Nanobody side chains at the surface of Immunity protein 50

The surface of Immunity protein 50 considered here is built mostly from beta strands, with a few loop residues alongside, and it mixes nonpolar, polar and charged side chains. The binder designed to cover it is a nanobody (VHH).

Target sequence: MRITLTALHSDPSSALWVDFRCAFGEGRGQWLGAPPQVAQEHEVELSLEDEFRWQHNLWASAGPEPQMTRDKDGLHITGQLLQVDEDGGAALAIGASIILLSVQGCTRPLPGFISLLARQVSLQPLAL

Starting nanobody: QVQLVESGGGSVQAGGSLRLSCVASGDISSFAAMGWFRQAPGKEREGVAALIIGFGLTYYADSVKGRFTVSLDNAKNTVYLQMNSLKPEDTALYYCAAQDPGSYVDINPGTFQYWGQGTQVTVSA

All structures and effects on binding are computed, not measured, and reflect how a structure prediction model judges the interface. Numbering is sequential along each chain and follows no antibody scheme. Each variant is made from, and compared with, the best design so far, called the template.

What does I107N, a polar replacement in the binder's CDR3 loop, do?

Result: The variant scores below the starting design, which remains the template. Neither is placed on the target with confidence, so contacts cannot explain the difference.

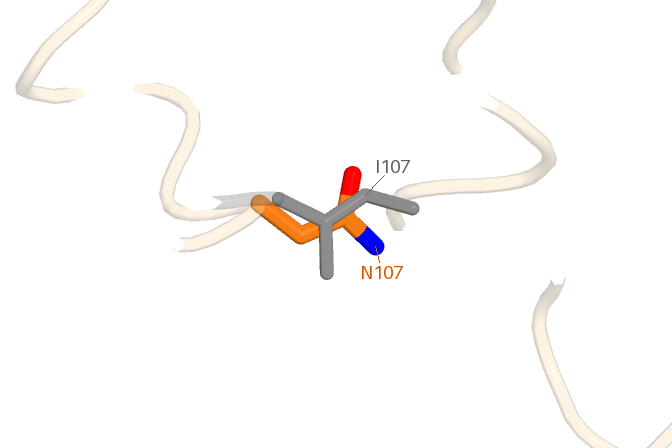
I107N with the old binder laid onto the new pose, the old side chain gray and the new one orange; target residues, blue in close-ups, are too distant to be drawn here. Here and below, any dashes link polar atoms that lie close in one sampled model; the description keeps to bonds found in a majority of the models.

How does the binder fare when Y104F removes a hydroxyl group from CDR3?

Result: Y104F is predicted to weaken binding and is dropped. The binder's position is uncertain with either ring, so no particular contact can be blamed.

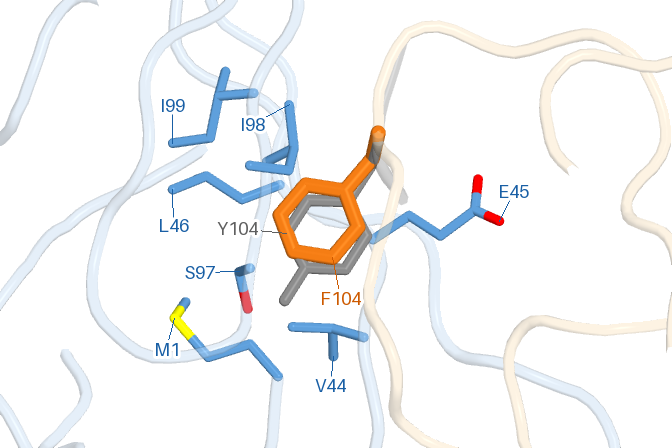
Y104F with target residues including M1, E45, L46 and S97.

What follows from Y59W, which enlarges an aromatic side chain in CDR2?

Result: It underperforms in silico, and the template keeps Y59. There is again no reliable pose from which to read a cause.

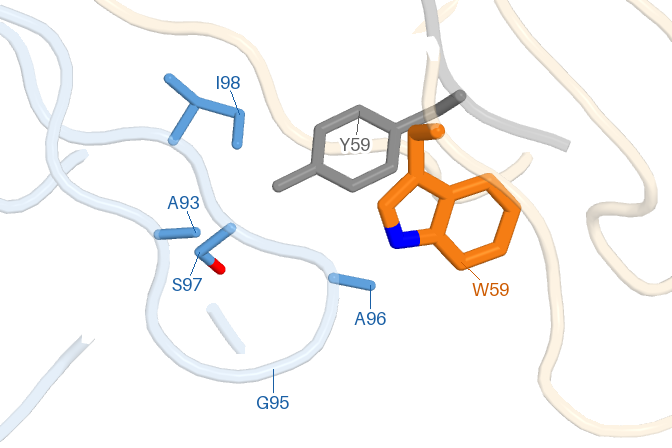
Y59W beside target residues A93, G95, A96, S97 and I98.

What happens when S103R puts a long, positively charged side chain into CDR3?

Result: The variant scores far above the template and takes its place. The binder now has a confident pose, in which R103 forms a salt bridge with target E49 and rests against target L100, while its backbone hydrogen-bonds to that of L100. Serine could make the same backbone bond, so the gain probably comes from arginine's reach and charge, which may fix the loop beside the target strand.

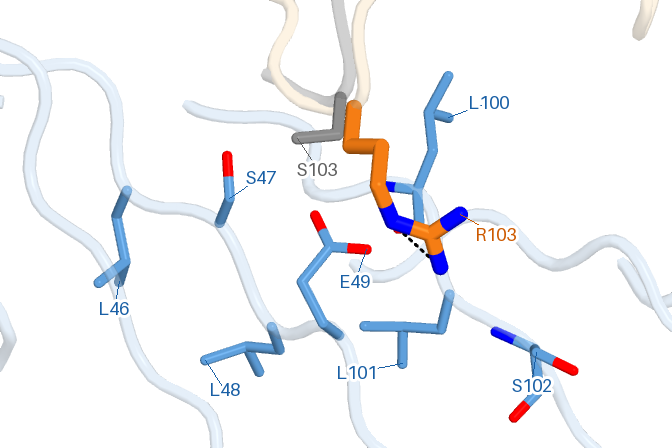
S103R with target residues including S47, E49 and L100.

How does F55L, an exchange of ring for branched chain in CDR2, compare?

Result: F55L scores below the template, so F55 stays. The phenylalanine lies across target Q83, D85, G89, A90 and L100. Leucine touches D85, A90 and A91 and makes a backbone hydrogen bond to Q83, but loses G89 and L100. The smaller side chain seems to cover this patch less well.

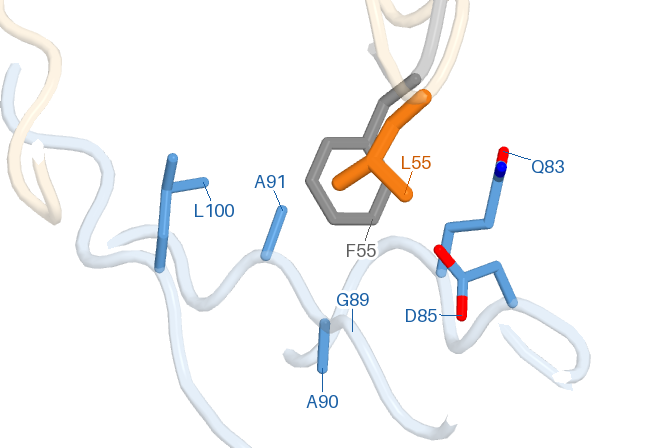
F55L among target residues Q83, D85, G89, A90, A91 and L100.

What is the effect of shortening a CDR2 side chain by one carbon with I52V?

Result: The two designs score about level, and I52 is retained. Isoleucine sits against target I98, whereas valine only grazes I98 and L100. That extra packing apparently counts for little in this template.

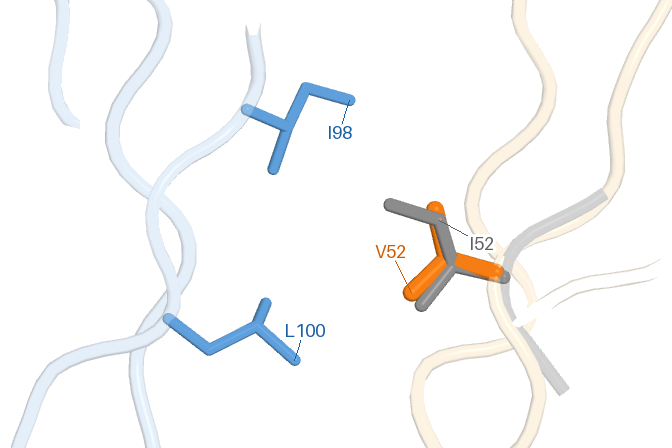
I52V next to target residues I98 and L100.

What does G102L do by adding a side chain in CDR3?

Result: It is predicted to weaken binding greatly and is discarded. Glycine just brushes target L100, and with leucine the binder is no longer confidently placed. There may be no room for a bulky group, or the loop may need a backbone shape that glycine adopts more easily.

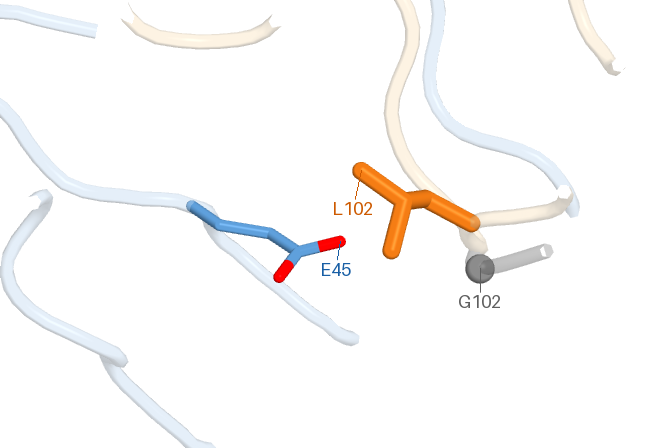
G102L with target residue E45.

How does Y59F, which takes the hydroxyl off a CDR2 ring, turn out?

Result: It outperforms the template in silico and is carried forward with S103R. Tyrosine makes only glancing contact with target A96, while phenylalanine settles against target I98. A wholly nonpolar ring plausibly suits that hydrophobic neighbor better.

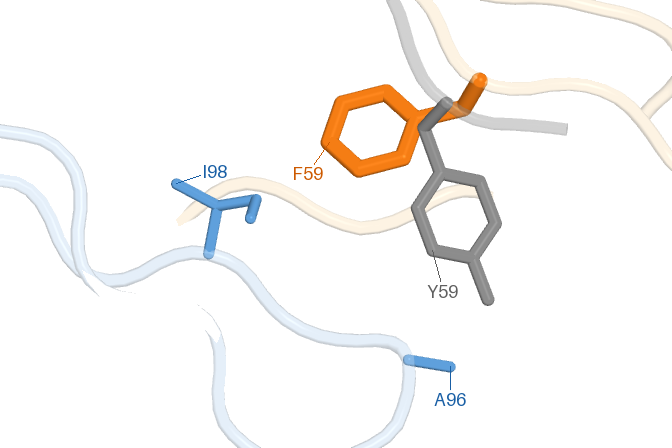
Y59F beside target residues A96 and I98.

What comes of placing isoleucine in CDR2 with F55I?

Result: Binding is predicted to weaken, and F55 is kept. In this template the ring contacts target Q83, D85, G89, A90, A91 and L100. Isoleucine preserves the backbone hydrogen bond to Q83 but packs against that residue alone. As with leucine, a shorter, branched side chain appears unable to span the patch.

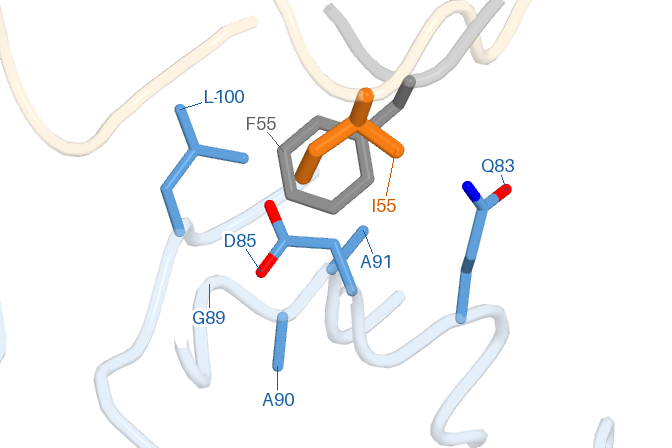
F55I with target residues Q83, D85, G89, A90, A91 and L100.

How does the binder respond to R103H in CDR3?

Result: The variant scores below the template, which retains R103. Histidine keeps the backbone bond to target L100 and touches target S47 and E49, but loses the salt bridge and the packing against L100. Since histidine is shorter and mostly neutral, this supports the idea that charge and reach matter here.

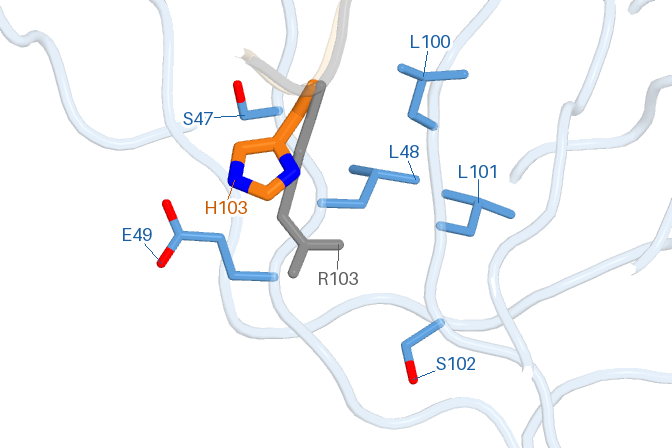
R103H near target residues including S47, E49 and L100.

What happens when Y104E puts an acidic side chain into CDR3?

Result: Y104E scores far below the template and is set aside. The tyrosine nestles among target M1, E45, L46, S97 and I99, hydrogen-bonding to S97 and to the backbone of M1. With glutamate, the pose becomes uncertain. Loss of the ring's packing is a likely cause, perhaps compounded by repulsion from E45.

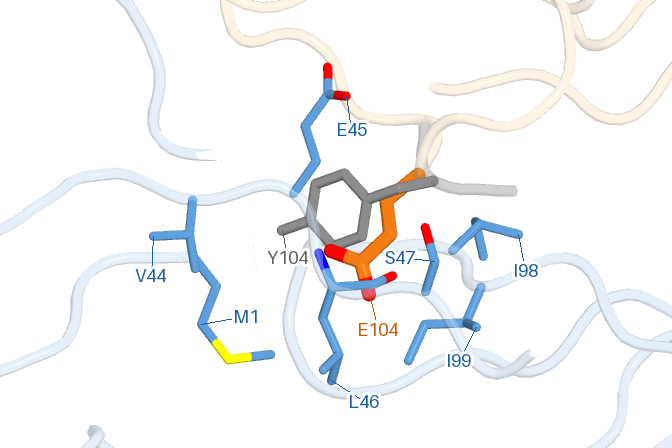
Y104E, with the variant laid onto the earlier design's pose, near target residues including M1, E45, L46 and I99.

And what about Y104L, a nonpolar replacement at the same position?

Result: It also underperforms in silico by a wide margin, so Y104 stays. No dependable pose remains, although leucine carries no charge. Hydrophobicity alone therefore seems insufficient, and the site probably favors tyrosine's flat ring together with its hydrogen bonds to target M1 and S97.

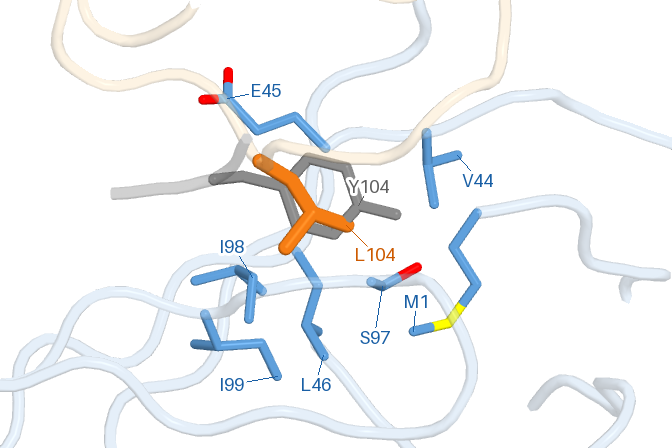
Y104L with target residues including M1, E45, L46 and S97.

What does a positive charge in CDR2, introduced by G54K, do?

Result: G54K is predicted to strengthen binding and joins the template. Glycine scarcely reaches target D85, whereas lysine forms a salt bridge with target D87. The long, basic side chain likely benefits from this acidic part of the surface.

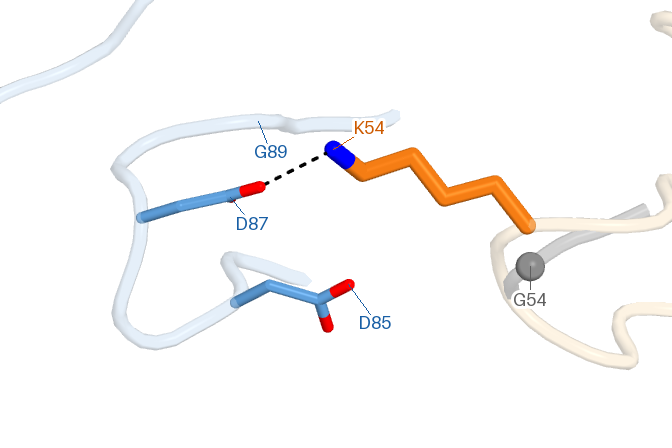
G54K beside target residues D85, D87 and G89.

How does T111I, which makes a CDR3 side chain nonpolar, compare?

Result: This variant scores above the template and becomes the new one. Both residues lie against target E45 and L126, so the contact partners alone do not explain the gain. Isoleucine may simply offer L126 a better hydrophobic surface.

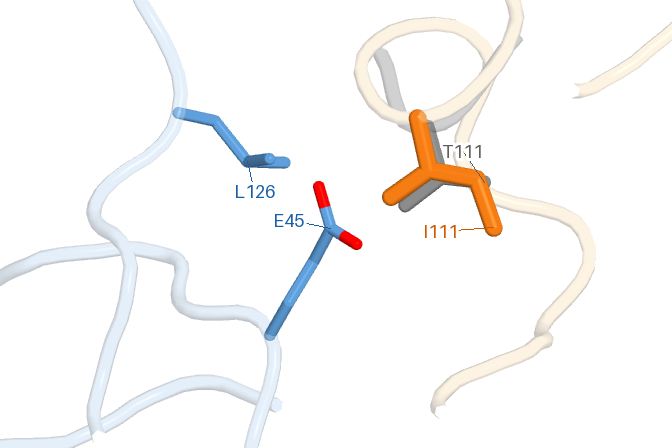
T111I with target residues E45 and L126.

What is the combined effect of Y104R+G110D+I111M in CDR3?

Result: The combination is predicted to weaken binding sharply, and none of it is kept. In the template, Y104 bonds to target M1 and S97, G110 skims target L126, and I111 meets target E45 and L126. The variant cannot be placed reliably. Losing Y104 is a reasonable suspect given the other replacements there, but the three effects cannot be separated.

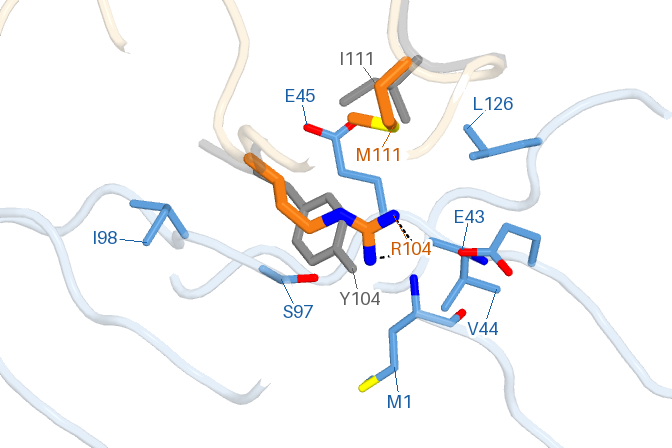
Y104R and I111M with target residues including M1, E45, S97 and L126.

What does G110L, a single replacement in CDR3, do?

Result: Predicted binding is essentially unchanged, and the template keeps G110. Glycine is only in light contact with target L126, while leucine packs against both L126 and L128. Added contact at this end of the target chain does not translate into a clear gain.

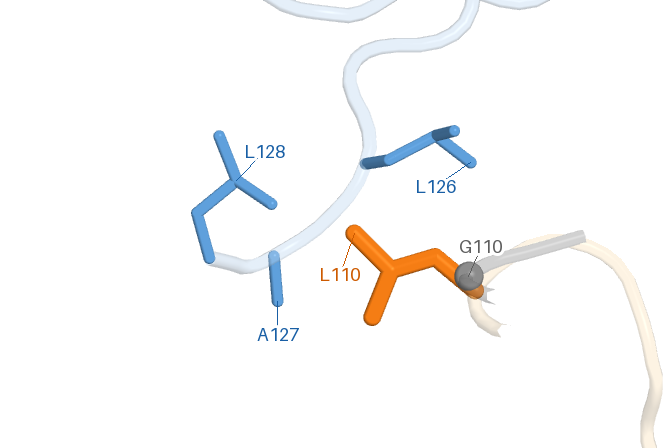
G110L beside target residues L126, A127 and L128.

How does the binder fare with K54S+F55M+F59P, all in CDR2?

Result: The variant outperforms the template in silico, and all three replacements are adopted. S54 gives up the salt bridges that lysine makes in the template with target D85 and D87, and only grazes D85 and L100. M55 still covers target Q83, G89, A90 and A91, losing D85 and L100 but making a backbone hydrogen bond to Q83. P59 brushes target I98, where F59 in the template lightly touches A96 and I98.

Elsewhere, binder I52 gains packing with target L100, binder L57 meets target Q83, and binder D106 hydrogen-bonds to target S97, while binder Y104 loses contact with target I99. These shifts suggest that the interface settles differently, and long, unbranched methionine may fit where leucine and isoleucine do less well. No single replacement can be given the credit.

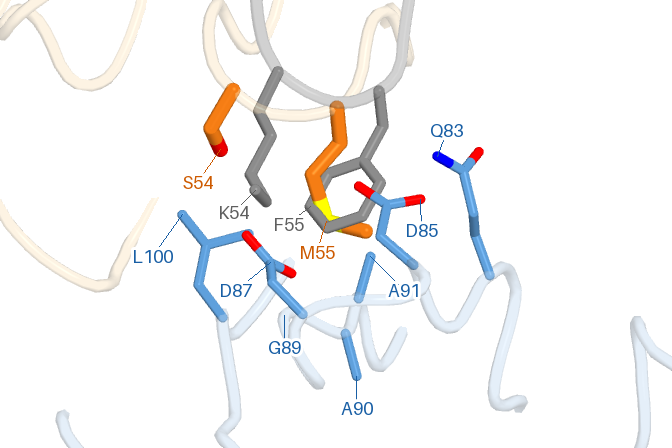
F55M and K54S with target residues including Q83, D85, D87, A90 and L100.

The best design overall carries G54S+F55M+Y59P+S103R+T111I. It scores far above the starting nanobody and has a confidently predicted interface.

Final nanobody: QVQLVESGGGSVQAGGSLRLSCVASGDISSFAAMGWFRQAPGKEREGVAALIISMGLTPYADSVKGRFTVSLDNAKNTVYLQMNSLKPEDTALYYCAAQDPGRYVDINPGIFQYWGQGTQVTVSA

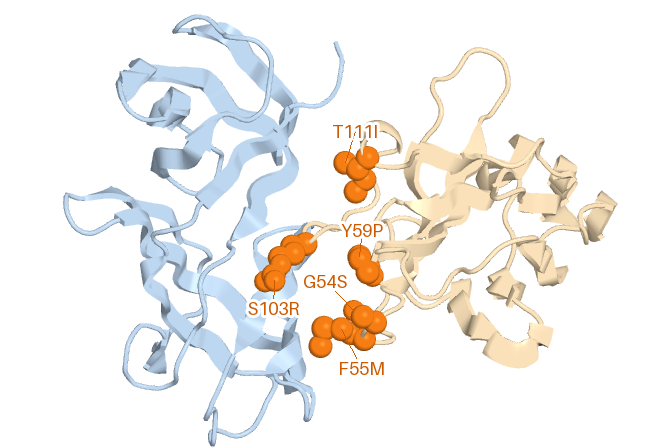
The whole final complex, with the target pale blue, the binder pale orange and the side chains that differ from the start shown as orange spheres.

The predictions favor a binder whose CDR3 runs along a target strand, with the backbones of binder R103 and V105 bonded to target L100 and I98, respectively. Position 103 does best with a long, positive side chain that reaches target E49, and position 104 with tyrosine, which both packs and hydrogen-bonds at target M1 and S97. Nonpolar isoleucine is preferred to threonine at 111, against target E45 and L126. Binder D106 and N108 add hydrogen bonds to target S97 and E43, though neither is tested by replacement.

In CDR2, the modelled interface is largely hydrophobic, with binder I52 on target I98 and L100 and binder L57 on target L82 and Q83. Position 55 favors a side chain that spans target Q83, G89, A90 and A91: phenylalanine, or methionine in the company of S54 and P59. Lysine at 54 and phenylalanine at 59 each help as single replacements, but that combination does without both.

The predictions argue against leucine or isoleucine at binder position 55, a bulky residue such as leucine in place of G102, histidine in place of R103, and every replacement tried for Y104.